Reading the interface of a minibinder against a Roadblock/LAMTOR2 protein

The starting design is a helical minibinder of 92 residues. It lays its second and third helices against its target, a Roadblock/LAMTOR2 domain-containing protein from unclassified Euryarchaeota.

Target sequence: MPLERMLRQLRDTCGAQAAAVVSRDGLVIAGDMPENISRETFAIMCATILGAGMTAATELRVSAPSHIVLATKETRIHIFEAGPRALIVLVAPPSRDDAEIRNALKPIMEEIRREIG

Starting design: DNAVENFIEGAIEEAEEIAEEYPDDPKVQHNASITIGLLKAHHNLVVQAKRIARESGGDGAPIENAREAEYYSKRRAKANMRLLRRAVREAQ

Structure prediction before any mutation:
């Protein structure tokens, strides 16, 4: 199943505003970003946040984060580490349970591992 | 060596010059402002990752994180500048 279809299904399942696979370079590989901003710039922002989280974890001598959440009143911006070269960005309502999101991500994570590494 | 930091510093100078050259173009101003902010974040990430690696006494994980920080920060900085230059071309 192609990544674009899987991301559309994830977006529908989670009621998400946006769902995308982004390289750690900040390039959108598949999916959609929020429509009121530059998708390329937002992708770079999300990749930068993951890099900063990895560096902060290194300072604390703990494992790199697999999941970062930016929690606002209106939305949650989820950033999931997706192998050594990619991340998943999901912009979803605050009401969504993290366990539901994590389960919905499993087939996408496996497809990324197969195709991207 | 500080090649990546110097590259990002040069990119910040270019973005600041673009902002000065187009003072009345709101799209260029917006793109330049975002670009400068991200470039400064990329620069600080590299600086801090390398400091942590130096202070680690040779641990592999901090050294690898610093190498990744340099590699990806340079690529993200290049992507930022490509987007800003595109906005400038569209203003002409």
């Amino acid at each position: 199943m192609p990544l674009e279809r899987m991301l559309r299904q994830l977006r529908d399942t989670c009621g998400a505003q946006a769902a995308a696979v982004v390289s750690r370079d900040g390039l959108v590989i598949a999916g959609d970003m929020p429509e009121n901003i530059s998708r390329e710039t937002f992708a770079i922002m999300c990749a930068t946040i993951l890099g900063a989280g990895m560096t902060a974890a290194t300072e604390l001598r703990v494992s790199a984060p697999s999941h970062i959440v930016l929690a606002t009143k209106e939305t949650r911006i989820h950033i999931f580490e997706a192998g050594p070269r990619a991340l998943i960005v999901l912009v979803a309502p605050p009401s969504r349970d993290d366990a539901e999101i994590r389960n919905a991500l499993k087939p996408i994570m496996e497809e990324i591992r197969r195709e991207i590494g | 060596d500080n090649a990546v930091e110097n590259f990002i510093e040069g990119a910040i100078e270019e973005a600041e010059e673009i902002a000065e050259e187009y003072p009345d173009d709101p799209k260029v101003q917006h793109n330049a402002s975002i670009t400068i902010g991200l470039l400064k974040a990329h620069h600080n990430l590299v600086v801090q990752a390398k400091r942590i690696a130096r202070e680690s006494g040779g641990d592999g994980a901090p050294i690898e994180n610093a190498r990744e920080a340099e590699y990806y920060s340079k690529r993200r900085a290049k992507a930022n500048m490509r987007l800003l230059r595109r906005a400038v071309r569209e203003a002409q």

Every structure and effect on binding here is a computed guess, presumably reasonable but never measured.

On the binder's second helix, L38, H42, L45 and I52 follow a helical stretch of the target from M45 to E59. The third helix reaches the target's R24 and D25 loop and covers target I44, while salt bridges tie down the edges. Each trial is compared with the reference, the best design so far.

Begin with N65H, on the binder's third helix: is predicted binding tighter, looser or the same? About the same. Histidine keeps the asparagine's hydrogen bond to target T55 and adds packing against M54, T55 and T58. Elsewhere, binder L45 meets target A52, and binder D59 pairs with target R61. These extra contacts bring no clear benefit, so the starting design remains the reference.

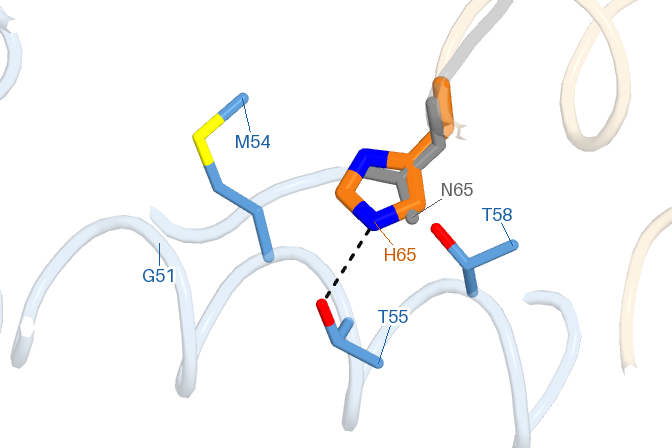
N65H beside target G51, M54, T55 and T58, with the old side chain gray, the new one orange and target residues blue. In every panel, a dashed line is a polar contact in that particular model; some don't hold up in repeat predictions, and the text doesn't count them.

Is the R75Y variant expected to hold the target as well as before? No, it holds less well. On the third helix, R75 forms a salt bridge with D25 in the target's loop, whereas tyrosine only grazes it. Binder E68 also loses its bridge to target R24. The lost charge pairing is the likely cost.

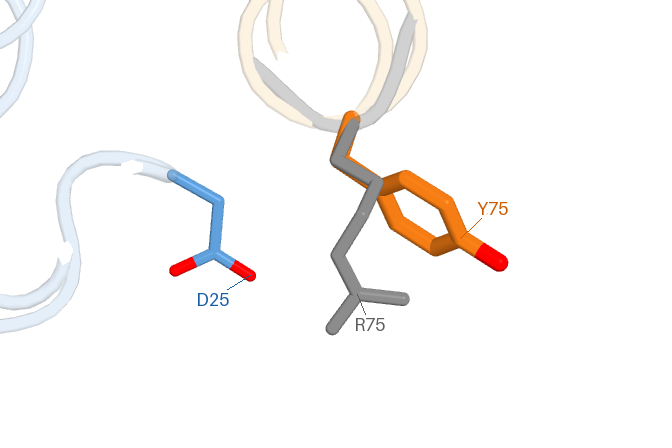
R75Y with target D25.

Are L38E and R86Y together tolerated without loss of predicted affinity? No, a great deal is lost. In the reference, binder L38 rests on target M45 and binder R86 pairs with target E40; the variant cannot be placed reliably on the target. A charge beside methionine and a broken salt bridge could each hurt, and this trial cannot separate them.

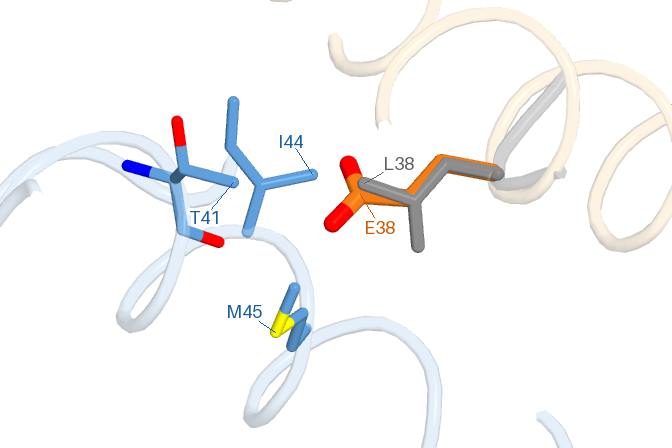
L38E, with the variant laid onto the earlier design's pose, near target T41, I44 and M45.

What is your verdict on H42N with N65H: tighter, looser or the same? Tighter, by prediction, and the pair becomes the reference. On the second helix, N42 hydrogen-bonds to target T48, where histidine simply leaned. H65 repeats its earlier contacts. Binder L45 trades target T55 for A52, and binder R76 loses its hydrogen bond to T48. Since N65H alone made little difference, H42N appears to supply the gain, though it may need H65 alongside it.

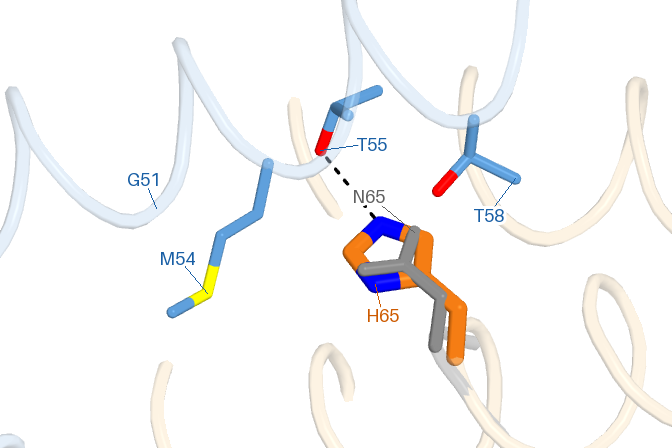
N65H, one of the paired changes, with target G51, M54, T55 and T58.

Does the A11L variant keep its modelled grip? Yes, it holds about as well. Position 11 lies on the binder's first helix, and neither side chain makes lasting contact with the target. The change is not carried forward.

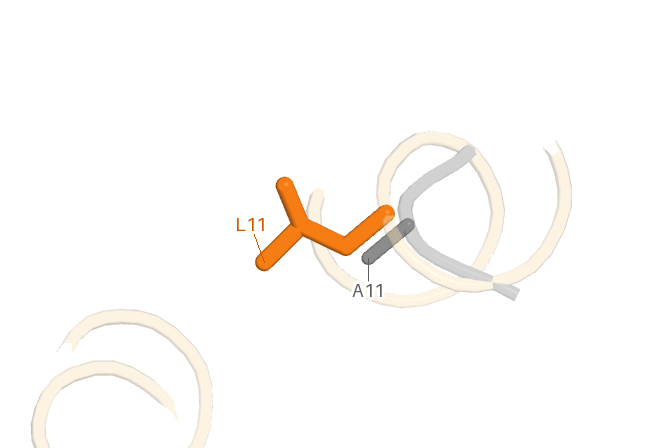
A11L, with no target residue close enough to draw.

Can the binder take L45N without losing affinity? Yes, and predicted affinity even improves greatly. Leucine on the second helix lay against target G51 and A52; asparagine instead hydrogen-bonds to T55. A compact polar side chain plausibly suits this threonine-lined surface better than a greasy one. L45N joins the reference.

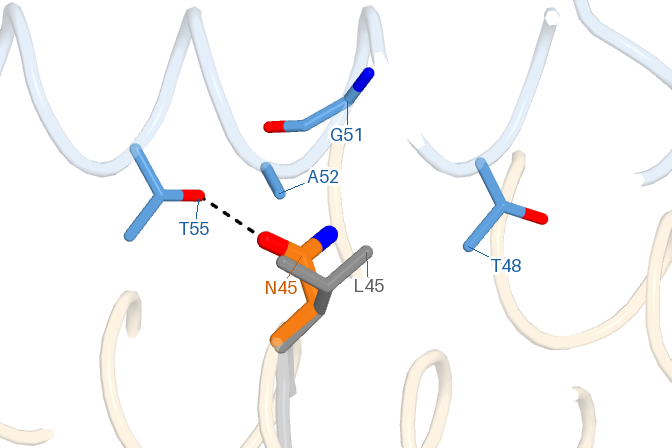
L45N among target T48, G51, A52 and T55.

Should P62F make binding tighter, looser or no different? Looser, in the prediction. Proline, early in the third helix, sits against target T58. Phenylalanine touches both T58 and R61, so lost contacts do not explain the result. The large ring may be awkward to accommodate, and proline stays.

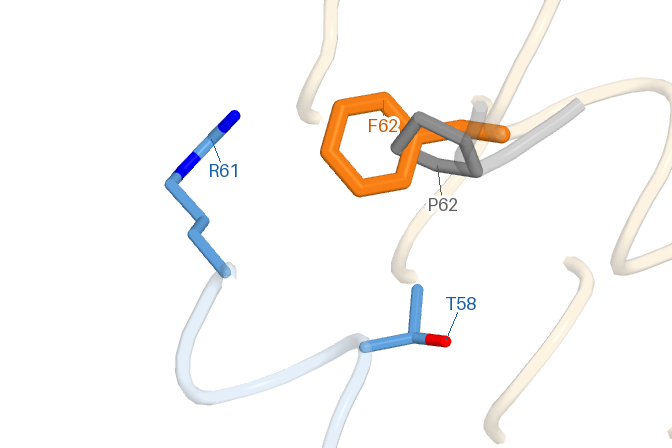
P62F beside target T58 and R61.

With Y72D, does the binder hold on as well as before? No, its predicted hold is far weaker. The third-helix tyrosine lies against target R24, which aspartate scarcely reaches. An opposite charge might look attractive, but the ring's reach and broad face seem to matter more. A new contact between binder I34 and target M45 does not compensate.

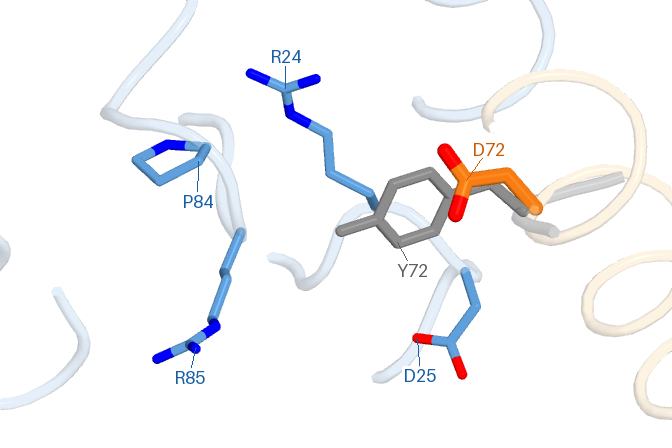
Y72D with target R24, D25, P84 and R85.

Is R76E tolerated with computed affinity intact? No, the loss is large. From the third helix, R76 hydrogen-bonds to the backbone of target R24 and nestles against D25, A47 and T48. With glutamate, no dependable bound arrangement emerges. The shorter acid cannot donate that hydrogen bond and would probably be repelled by D25.

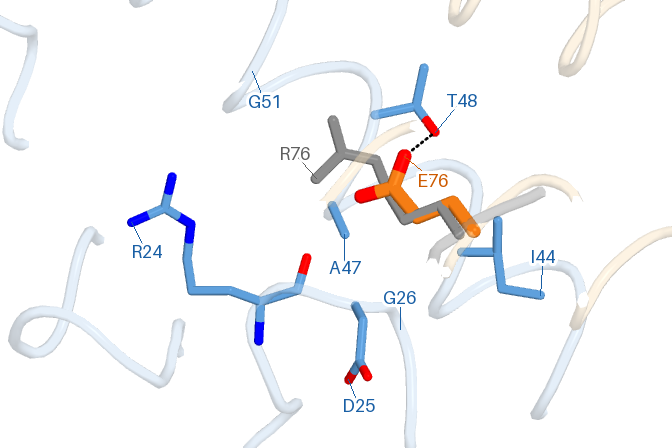
R76E with target R24, D25, G26, I44, A47, T48 and G51.

How would you call R51Y: tighter, looser or unchanged? Binding is predicted to be looser. Arginine on the second helix forms a salt bridge with target E59, while tyrosine finds no consistent partner. This acidic spot apparently favors a positive charge, and R51 is retained.

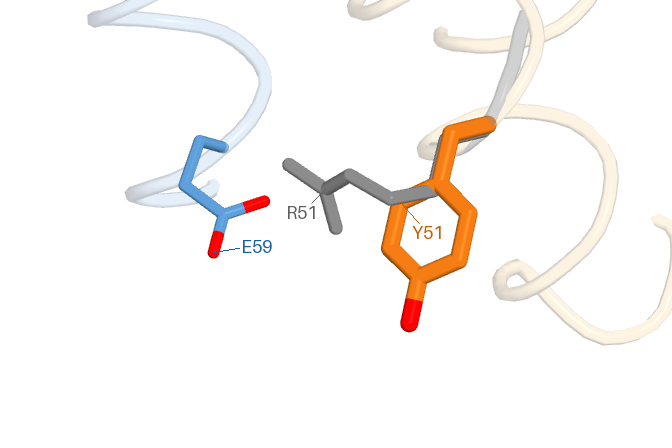
R51Y with target E59.

Would the L83Q variant hold as firmly as the reference? No, it is modelled to hold less well. Both side chains lie against target E40 from the third helix, but binder R86 loses its salt bridge to E40 and binder N80 loses its packing on I44. Although binder I34 gains contact with target M45, the result suggests that leucine helps keep its neighbors seated.

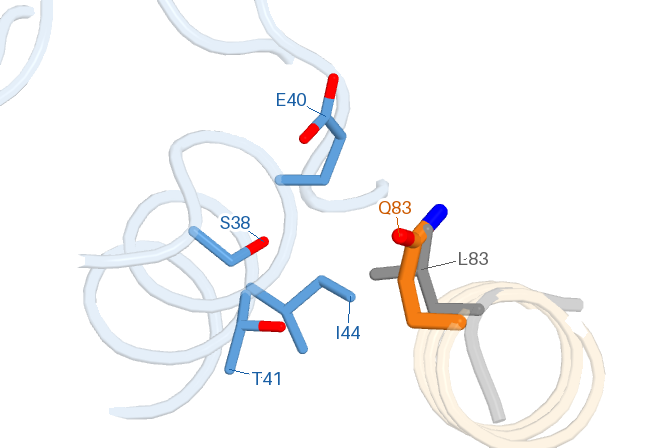
L83Q near target S38, E40, T41 and I44.

Does predicted affinity survive N80A? Yes, and it even improves. Asparagine on the third helix pressed against target I44, and alanine only brushes it. Removing a polar amide from beside a hydrophobic side chain may let the helix settle more comfortably. The reference now carries N80A along with H42N, L45N and N65H.

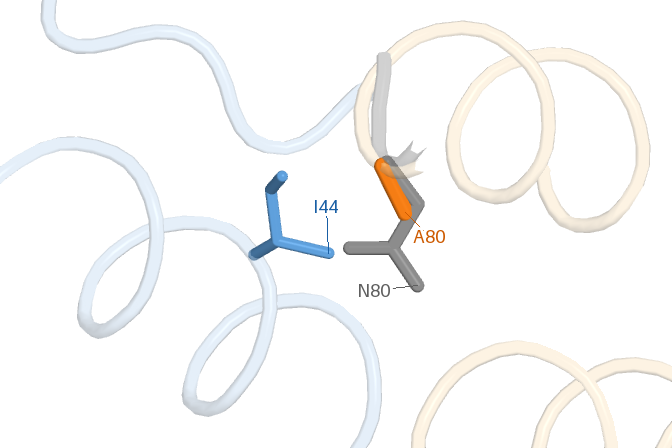
N80A beside target I44.

Take I34Y and R75E together: tighter, looser or the same? Looser, as computed. On the second helix, Y34 rests on target T41 and M45, which isoleucine hardly met. E75 still touches target D25, but the salt bridge gives way to two neighboring acids. Blaming that would fit the R75Y result, though neither change is isolated here, and neither is kept.

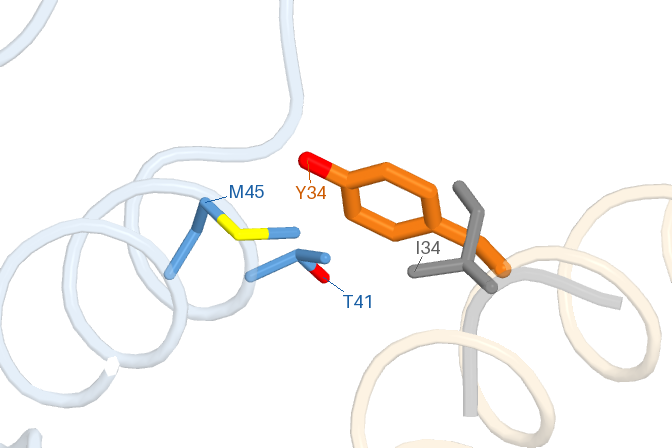
I34Y with target T41 and M45.

Does a variant with S56A and H65M still hold on as well? No, it is predicted to hold far less well. Binder position 56 only skims target R61 with either side chain. M65 keeps contact with target T55 and T58 but gives up M54 and the hydrogen bond to T55, and binder D59 loses its bridge to R61. The missing hydrogen bond is a reasonable suspect, but S56A may contribute too.

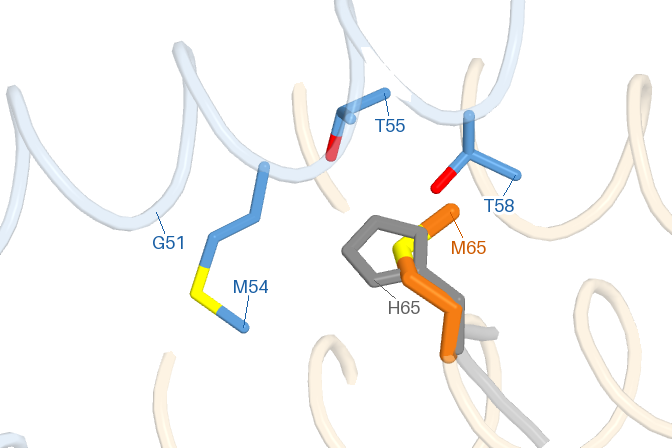
H65M with target G51, M54, T55 and T58.

Is H65Y accepted at no cost in affinity? No, predicted affinity falls sharply. Tyrosine retains histidine's contacts with target M54, T55 and T58, hydrogen bond included, and adds hydrogen bonds to the backbone of G51 and T55. The contacts do not explain the loss. Perhaps tyrosine is too long for a site that accepts asparagine and histidine.

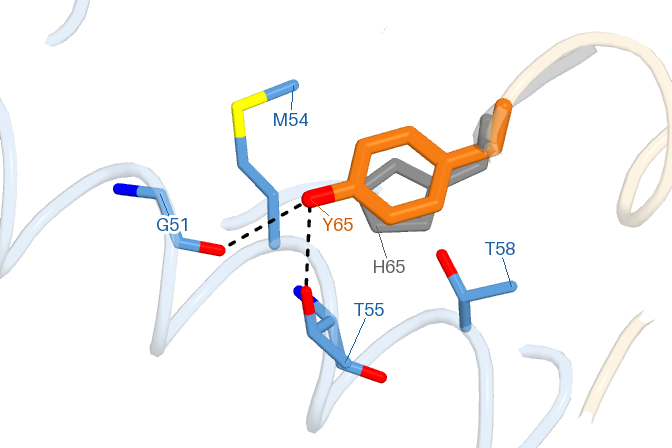
H65Y with target G51, M54, T55 and T58.

Which way does P62V move binding, if at all? The prediction stays about the same. Valine keeps the contact with target T58 and adds R61, as phenylalanine did. Their different outcomes suggest that modest size matters more here than reaching R61. The reference keeps proline.

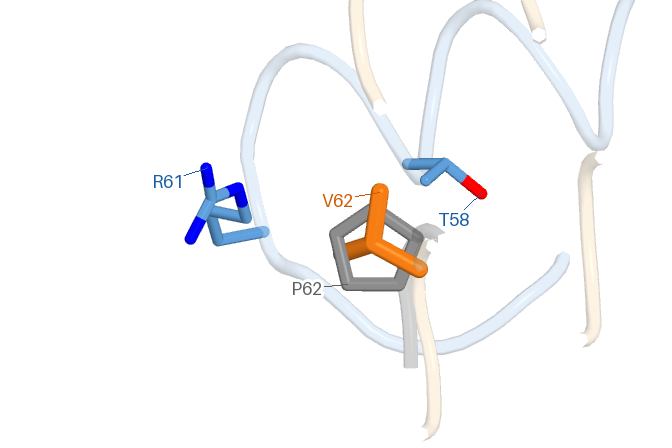
P62V beside target T58 and R61.

Does the Q48A variant grip the target as well as the reference does? No, its expected grip is weaker. Glutamine and alanine both make only glancing contact with target T55, so the contacts offer no explanation. Glutamine might support its surroundings on the second helix, but that is conjecture.

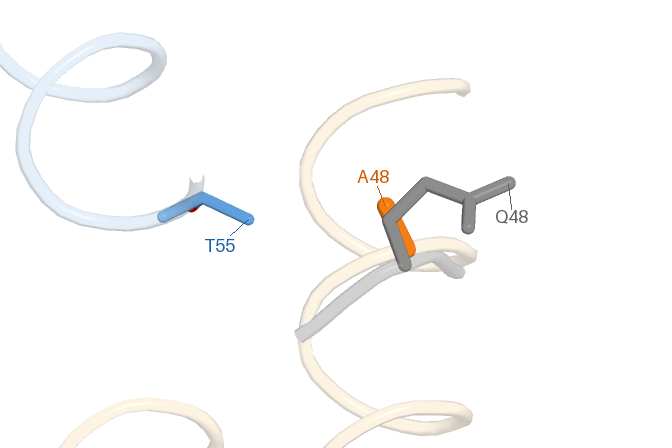
Q48A with target T55.

Can A80H be made without sacrificing predicted affinity? No, much of it is lost. Where alanine just brushed target I44, histidine lies against I44 and T41 and hydrogen-bonds to T41. Alanine, asparagine and histidine fare progressively worse as they grow, which suggests that there is little room here, even for a side chain that adds a hydrogen bond.

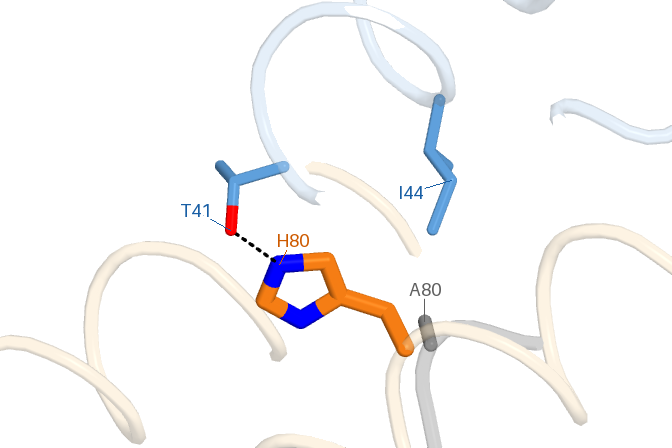
A80H beside target T41 and I44.

The best design overall carries H42N, L45N, N65H and N80A. It is predicted to bind far better than the start, and its interface is modelled with confidence.

Final design: DNAVENFIEGAIEEAEEIAEEYPDDPKVQHNASITIGLLKANHNNVVQAKRIARESGGDGAPIEHAREAEYYSKRRAKAAMRLLRRAVREAQ

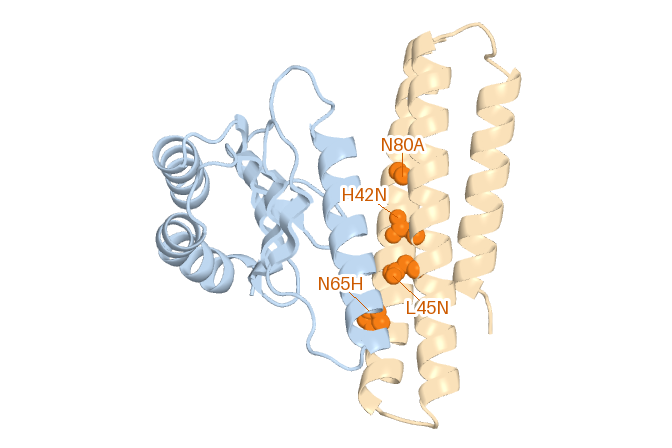
The whole final complex, with the target pale blue, the binder pale orange and the side chains that differ from the start as orange spheres.

So what does this target want from a binder? Along its threonine-lined helix, the predictions favor compact hydrogen-bonding side chains: asparagine at binder positions 42 and 45, facing target T48 and T55, and histidine at 65, where asparagine does about as well in the starting design. Near the target's acids they favor arginine, with binder R51 at E59, and R75 and R76 at the D25 loop. They also favor the ring of binder Y72 against target R24, leucine at 83, glutamine at 48 and a small alanine at 80, opposite target I44. Binder L38 and R86 look worth keeping, though they are tested only together.

The predictions argue against acids at binder positions 72 and 76, against giving up the arginine salt bridges, and against bulky replacements such as phenylalanine at 62, tyrosine at 65 or histidine at 80. On this surface, they reward a side chain of suitable size and polarity more reliably than one that simply touches more of the target.